Target, a type II toxin-antitoxin system YafQ family toxin from Gammaproteobacteria: MRRSCSRTSAYDVPAGRTHRFKKDVALARRRGKDLSKLRHILERLIAEEPLSDRHRDHPLIGDDVGRSECRVEPDWLLLYKLEGEDIIFERTGPHADLFR

Starting antibody Fv: VH: QVQLTESGPGLVAPSQSLSITCTVSGFSHWLYNDHWVRQPPGKGLEWLVVIEFDDYKAYNSALKSRLSISKDNSKSQVFLKMNSLQTDDTAMYYCARESEKDYWGQGTTLTVSS VL: DIELTQSPATLSVTPGDSVSLSCRASQSVSDYLHWYQQKSHESPRLLIKYADELESGIPSRFSGSGSGTDFTLSINSVETEDFGMYFCQQSRSSRRTFGGGTKLEIK

Structure prediction before any mutation:
């Protein structure tokens, strides 16, 4: 169910992406992934709207503390972090590519 | 407050090239796809081309050899170029931005006439 | 390319009638099917995205259904402002396509 936001709430959080994220997206496209699925999740995260439980959005621990992970698909992950009022998209791809 | 405005030549002779600019205001992020769509007088919508948020481009199959799309992020502009115009290229040309919402310009008319 | 076939080409109705417009794809587009309205002398306006999601600001008398190859736009109790053209569009492929349109006109 899509949540209605005030006129000022969507995209209020500044959003960035790393150079590596851009390369990861290009690779995902070459592998035939449906980038509209990724875009939907990015839009919700930028708008600070909750993701459904199937995306398993959660903070990481250990050496990756300060970062979060969610699933675009079962073996297609998105890594991001929140820095103050900013969200920064860092990596996306299969688990093996991100955690080698 | 997002506004898209197309600017083009209006009238062009056959065999010439079309250049149309879409200027976008009130939009401040990178997560979007930009499209060009045309509509001949009294007819339906014909999708022409997209440039996606990862800079991937896709083109209408029948027109690919004559089309190009590019953008200048510093000016918030998207460009359509079409070569070898013929009279059946006469249409209203729209730019559209696909993002959290769907934004359309009001369109600009191109007439190709000898 | 994925062809979208809309039917009927023209639908003549009286305000207050309920109607359904059909869009059929030449191959599965999953739920990547969207509906646009275009009134005379206006730009297209998105009504329904992803087969059944109502766009913000669109009246609830509009609804969409279907998946795969067969899709329907429904208008419950047509109002005078609803007359115009309706187009389906698929985004399953990066190369988008529009259907040929259905004209909704006053009887």
């Amino acid at each position: 169910m899509r949540r209605s936001c005030s006129r000022t709430s969507a995209y209020d959080v500044p959003a960035g992406r790393t150079h590596r994220f851009k390369k990861d997206v290009a690779l995902a496209r070459r592998r035939g992934k449906d980038l509209s699925k990724l875009r939907h999740i990015l839009e919700r995260l930028i708008a600070e709207e909750p993701l459904s439980d199937r995306h398993r959005d959660h903070p990481l621990i250990g050496d990756d503390v300060g970062r979060s992970e969610c699933r675009v698909e079962p073996d297609w992950l998105l890594l991001y972090k929140l820095e103050g009022e900013d969200i920064i998209f860092e990596r996306t791809g299969p688990h093996a590519d991100l955690f080698r | 407050q997002v506004q898209l405005t197309e600017s083009g030549p209006g009238l062009v002779a056959p065999s010439q090239s079309l250049s149309i600019t879409c200027t976008v205001s009130g939009f401040s992020h990178w997560l979007y796809n930009d499209h060009w769509v045309r509509q001949p007088p009294g007819k339906g919508l014909e999708w022409l081309v997209v440039i996606e948020f990862d800079d991937y481009k896709a083109y209408n199959s029948a027109l690919k050899s004559r089309l190009s799309i590019s953008k200048d992020n510093s000016k918030s502009q998207v460009f359509l170029k079409m070569n070898s115009l013929q009279t059946d290229d006469t249409a209203m040309y729209y730019c559209a931005r696909e993002s959290e919402k769907d934004y359309w310009g009001q369109g600009t008319t191109l007439t190709v006439s000898s | 390319d994925i062809e979208l076939t809309q039917s009927p080409a023209t639908l003549s109705v009286t305000p207050g009638d309920s109607v359904s417009l059909s869009c059929r794809a030449s191959q599965s587009v999953s739920d990547y099917l969207h509906w646009y309205q275009q009134k005379s002398h206006e730009s297209p306006r998105l009504l329904i995205k992803y087969a059944d999601e109502l766009e913000s600001g669109i009246p609830s008398r509009f609804s969409g259904s279907g998946s795969g190859t067969d899709f329907t736009l429904s208008i419950n109790s047509v109002e005078t402002e609803d007359f115009g053209m309706y187009f389906c569009q698929q985004s399953r492929s990066s190369r988008r396509t529009f259907g040929g349109g259905t004209k909704l006109e006053i009887k």

The site spans helices, strands and loops of the toxin. At the start, VH Trp30 lies against target Arg17 and Phe89, VH Leu31 and Phe53 meet the helices, and acidic VH residues pair with target Arg29 and Arg39. Residues are numbered sequentially along each chain, and those without a VH or VL label are the target's. All structures and binding effects described here come from computation, not measurement.

What happens with VH Phe53→Ala and VL Tyr32→Phe?

Result: The candidate is predicted to bind much worse, with no reliable pose. VH Phe53 rests against Val25 and Arg39 in the starting design, and VL Tyr32 hydrogen-bonds to Asp34 and Ser36. Losing either the VH ring or the VL hydroxyl could be responsible.

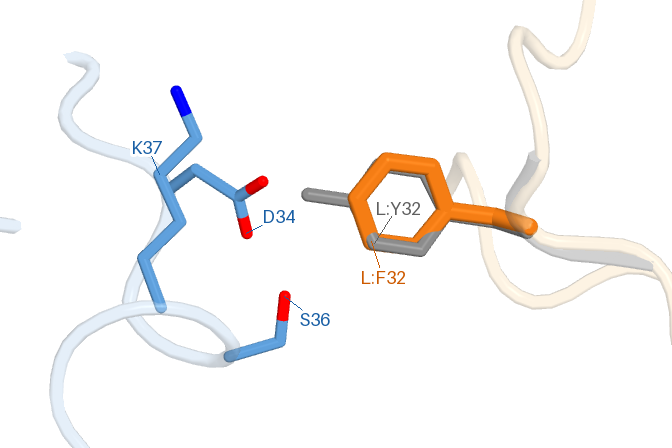
VL Tyr32→Phe, overlaid on the earlier pose near Asp34, Ser36 and Lys37, with the old side chain gray, the new one orange and target residues blue. Only one of the repeated predictions is pictured each time, with dashes for its possible hydrogen bonds; the text goes by what most predictions agree on, which may be fewer bonds.

How does VH Asn33→Lys fare?

Result: A much weaker binder is expected. This CDR-H1 asparagine only grazes Arg39, and with lysine no dependable pose emerges. A long, positive side chain may crowd or repel the arginine.

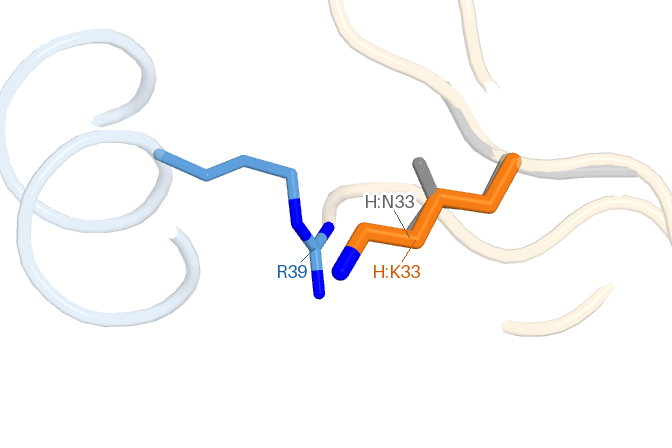
VH Asn33→Lys, overlaid on the earlier pose beside Arg39.

What follows from VH Ala58→Gly and VH Glu100→Leu?

Result: This pair is predicted to bind better and becomes the current lead. In CDR-H3, the glutamate only brushes Tyr11 and Glu43, whereas leucine nestles against Glu43 and Ile46. VL Glu53 also gains a hydrogen bond to His40. Replacing an acid near Glu43 with a nonpolar group plausibly helps. VH position 58 makes no lasting contact either way, but its contribution cannot be separated.

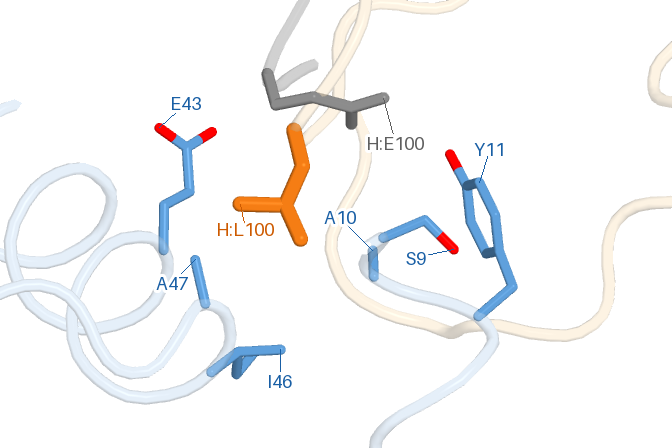
VH Glu100→Leu with Tyr11, Glu43 and Ile46.

What about VH Tyr56→Leu with VH Ser99→Leu?

Result: The candidate is expected to be a far weaker binder than the current lead. VH Leu56 still lies against Arg29, VH Leu99 only skims Arg39 and Glu43, and VH Asp54 loses touch with Val25. Arg29 may prefer an aromatic face, or VH position 99 may lack room, but these modest contact changes do not explain so large a drop.

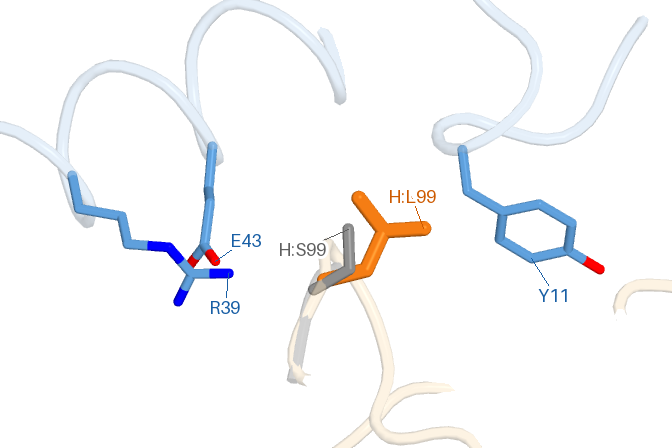
VH Ser99→Leu with Tyr11, Arg39 and Glu43.

What does VH Phe53→Ser do alone?

Result: It is predicted to bind much worse. Serine keeps none of the ring's contacts with Val25 and Arg39, and VH Glu98 loses its salt bridge to Arg39. Like charges also approach each other: VL Glu53 and Glu49, VL Arg92 and Lys37. The CDR-H2 ring appears to steady the interface beyond its own patch.

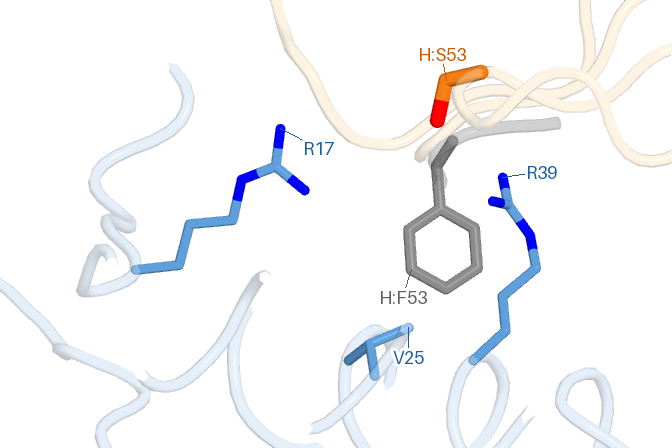
VH Phe53→Ser with Arg17, Val25 and Arg39.

Where do VH Tyr56→Glu and VH Leu100→Glu take the design?

Result: A weaker binder is expected. VH Glu56 touches Arg29 but forms no salt bridge, despite the opposite charges. VH Glu100 trades the leucine's contacts with Glu43 and Ile46 for one with Ala10, and VH Phe53 slips off Val25. Repulsion from Glu43 is a possible cause, though neither substitution is isolated.

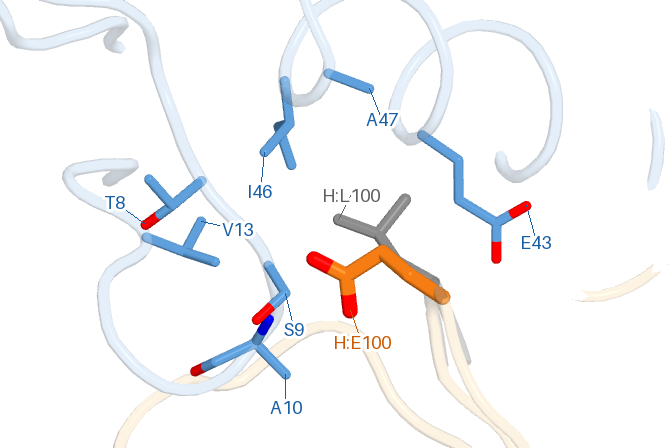
VH Leu100→Glu with Ala10, Glu43 and Ile46.

How do VH Tyr56→Phe and VL Tyr32→Lys compare with the current lead?

Result: The candidate is predicted to bind better, and both substitutions carry forward. VH Phe56 keeps a ring against Arg29. In CDR-L1, lysine replaces the tyrosine's contact with Ser36 by a salt bridge to Asp34. That charge pair may outweigh the loss of VL contacts with His40 and of VH Leu100's contact with Ile46, although the credit belongs to the two substitutions together.

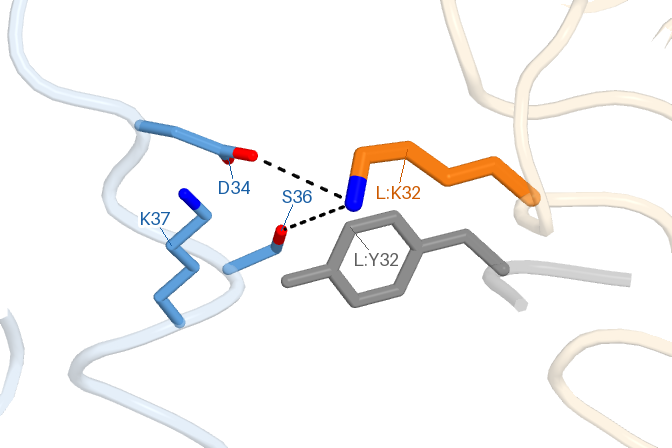
VL Tyr32→Lys with Asp34, Ser36 and Lys37.

What does VH Asn33→Lys do in this background?

Result: Again it is predicted to bind far worse. The asparagine's light touch on Arg39 gives way to a complex that cannot be placed reliably. The repeat suggests a local problem of size or charge.

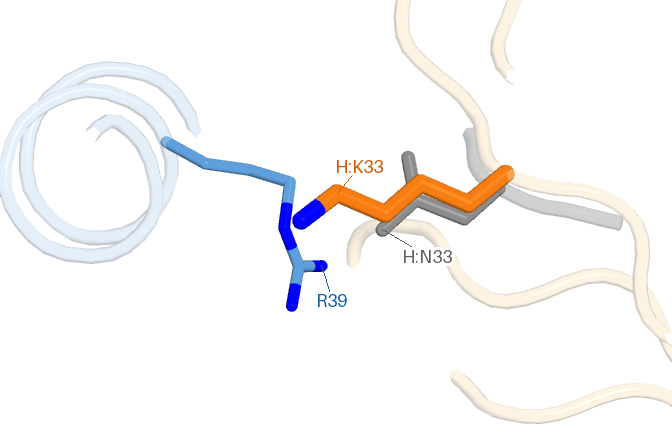
VH Asn33→Lys, overlaid on the preceding design's pose next to Arg39.

What is the effect of VH Phe53→Leu?

Result: This candidate is expected to be a much weaker binder. Leucine makes a backbone hydrogen bond to Arg17 but gives up the packing against Val25 and Arg39. VH Leu31 loses Arg39 too, and VH Glu98 exchanges its salt bridge there for a backbone hydrogen bond. Hydrophobicity alone seems insufficient, and the ring's size and flat shape probably matter.

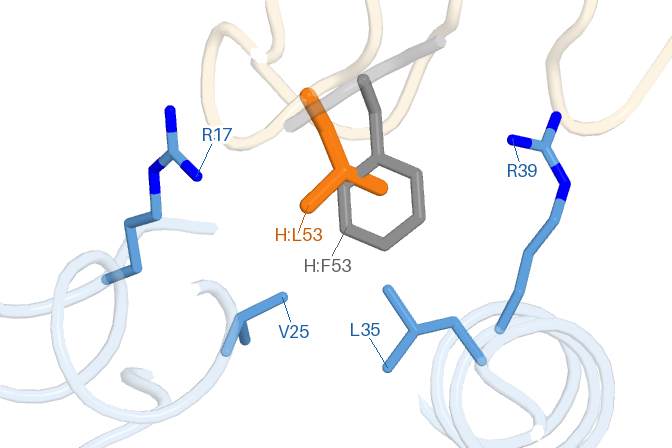
VH Phe53→Leu with Arg17, Val25, Leu35 and Arg39.

What comes of VH Phe27→Ile and VH Trp30→Glu?

Result: The pair is predicted to bind much worse, and no trustworthy pose is found. VH Phe27 has no regular target contact, while VH Trp30 hydrogen-bonds to the Ala15 backbone and covers Arg17 and Phe89. Glutamate cannot supply that broad surface, making it the likelier cause, though an effect of the isoleucine on CDR-H1 shape remains possible.

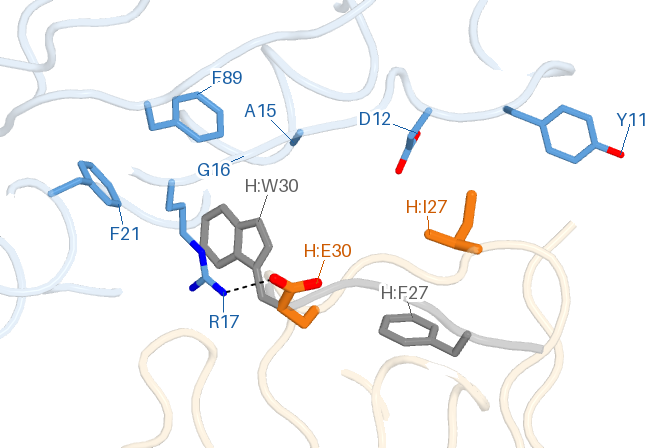
VH Trp30→Glu and VH Phe27→Ile with Ala15, Arg17, Phe21 and Phe89.

How about VH Leu100→Glu with VL Lys32→His?

Result: A far weaker binder is expected, with its placement uncertain. In the current lead, VH Leu100 sits against Tyr11 and Glu43, and VL Lys32 pairs with Asp34. Glutamate puts an acid back near Glu43, while the shorter, mostly neutral histidine is a poor stand-in for lysine. Either or both could hurt.

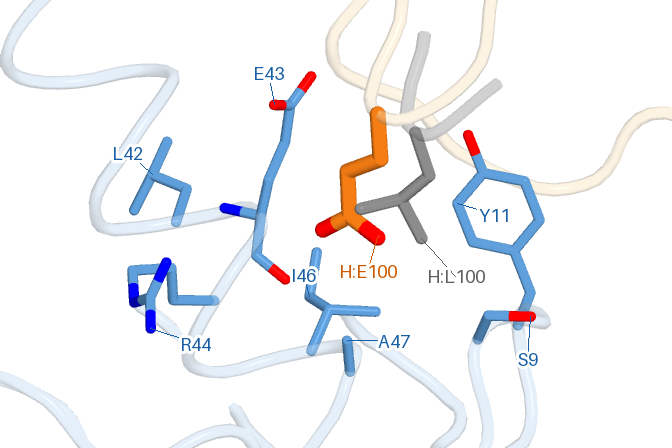
VH Leu100→Glu, overlaid on the earlier pose near Tyr11, Glu43 and Ile46.

What happens with VH Phe27→Leu and VL Ser56→Leu?

Result: Predicted binding is essentially unchanged, and the current lead stays. Neither position holds a persistent target contact before or after, which fits the lack of effect.

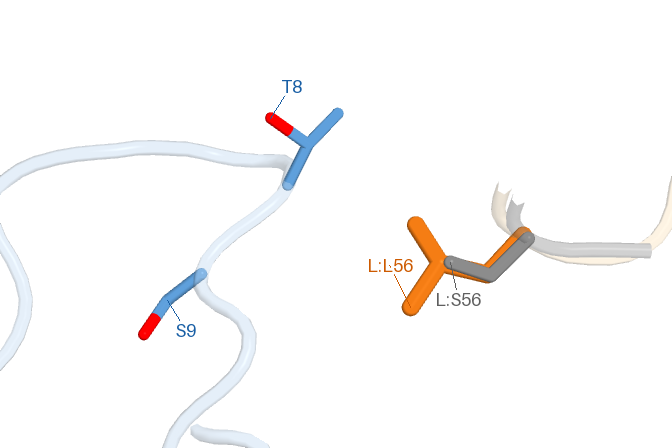
VL Ser56→Leu with Thr8 and Ser9.

How do VH Phe53→His and VH Leu100→Phe perform?

Result: Together they are predicted to bind much worse, without a credible pose. Histidine offers a smaller, more polar ring where VH Phe53 meets Val25 and Arg39, and phenylalanine adds bulk where VH Leu100 meets Tyr11 and Glu43. The other substitutions at VH position 53 cast suspicion on histidine, but do not clear VH Phe100.

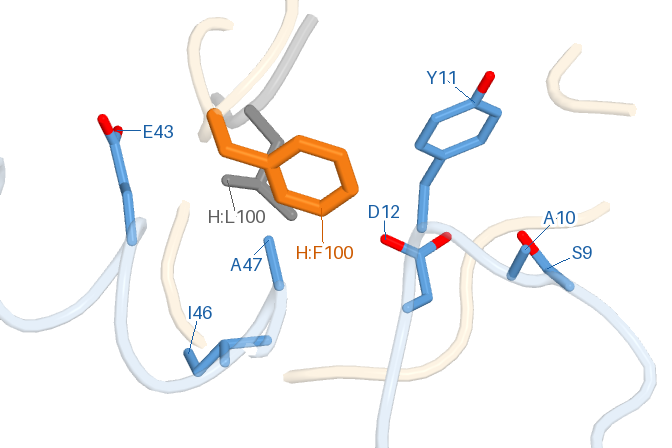
VH Leu100→Phe with Tyr11, Glu43 and Ile46.

What about VH Phe27→Leu with VH Ser99→Lys?

Result: The candidate is expected to be a much weaker binder. VH Leu27 stays out of contact. Where serine lightly touches Arg39 and Glu43, lysine forms a salt bridge to Asp12, and the pose shifts. Since VH Leu27 was tolerated in the preceding pairing with VL Leu56, lysine is the probable cause. A new salt bridge may not repay a disturbed fit.

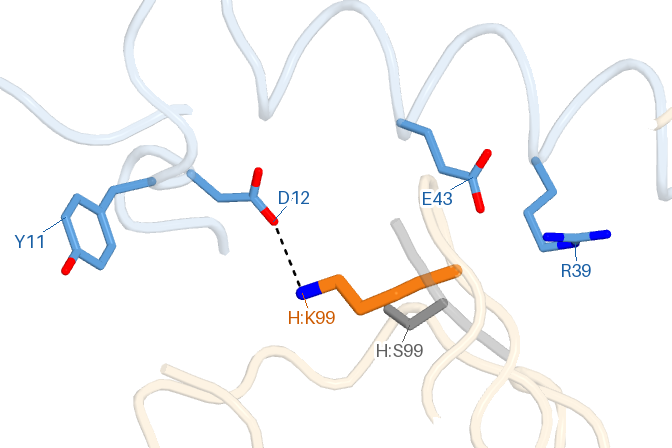
VH Ser99→Lys with Tyr11, Asp12, Arg39 and Glu43.

What does VH Leu31→Val change?

Result: It is predicted to bind better and becomes the current lead. Valine keeps the leucine's contacts with Arg39, Leu42, Glu43 and Ile46, and VH Leu100 gains a backbone hydrogen bond to Glu43. The shorter side chain may let the loops settle closer to the helix, though the contacts alone do not establish this.

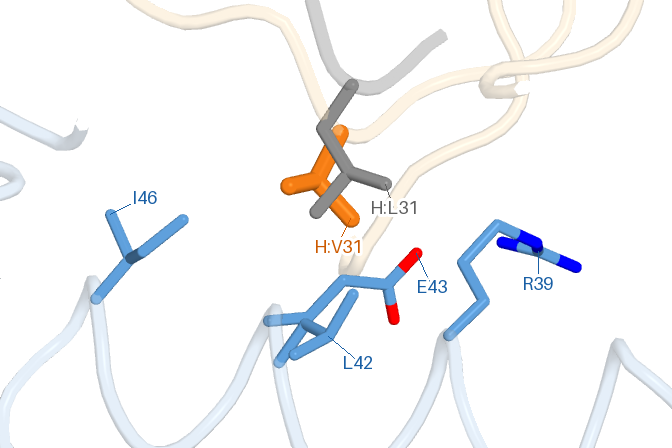
VH Leu31→Val with Arg39, Leu42, Glu43 and Ile46.

The best design overall carries VH Leu31→Val, Tyr56→Phe, Ala58→Gly and Glu100→Leu, plus VL Tyr32→Lys. It is predicted to bind far better than the start, with a confidently modelled interface.

Final design: VH: QVQLTESGPGLVAPSQSLSITCTVSGFSHWVYNDHWVRQPPGKGLEWLVVIEFDDFKGYNSALKSRLSISKDNSKSQVFLKMNSLQTDDTAMYYCARESLKDYWGQGTTLTVSS VL: DIELTQSPATLSVTPGDSVSLSCRASQSVSDKLHWYQQKSHESPRLLIKYADELESGIPSRFSGSGSGTDFTLSINSVETEDFGMYFCQQSRSSRRTFGGGTKLEIK

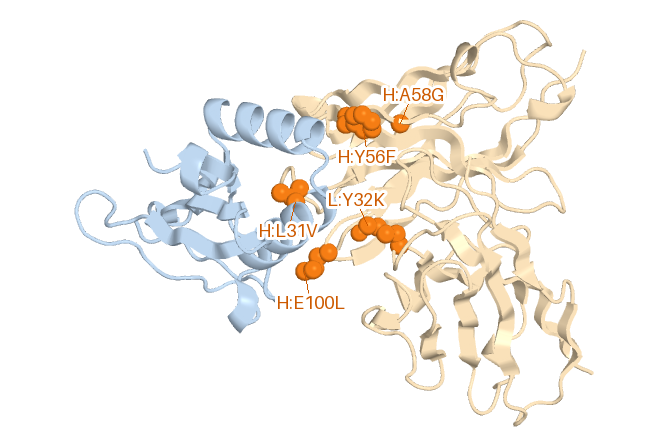
The whole final complex, with the target pale blue, the binder pale orange and side chains that differ from the start as orange spheres.

For this target, the predictions favor a nonpolar core of large rings and smaller aliphatic groups. VH Trp30 covers Arg17, Phe21, Leu42 and Phe89, and VH Phe53 fits against Val25, Leu35 and Arg39. Compact VH Val31 suits the helix from Arg39 to Ile46, with VH His29 contacting Asp12 and Ile46 alongside. Around this core, the favored design matches charges: VH Glu52 and Asp54 with Arg29, VH Glu98 with Arg39, and VL Lys32 with Asp34. Paired substitutions also point to an aromatic ring at VH position 56 against Arg29 and leucine at VH position 100 against Glu43.

The predictions argue most directly against lysine at VH position 33 and against replacing VH Phe53, even with leucine. With less certainty, they disfavor losing VH Trp30, enlarging VH Ser99 and placing an acid at VH position 100.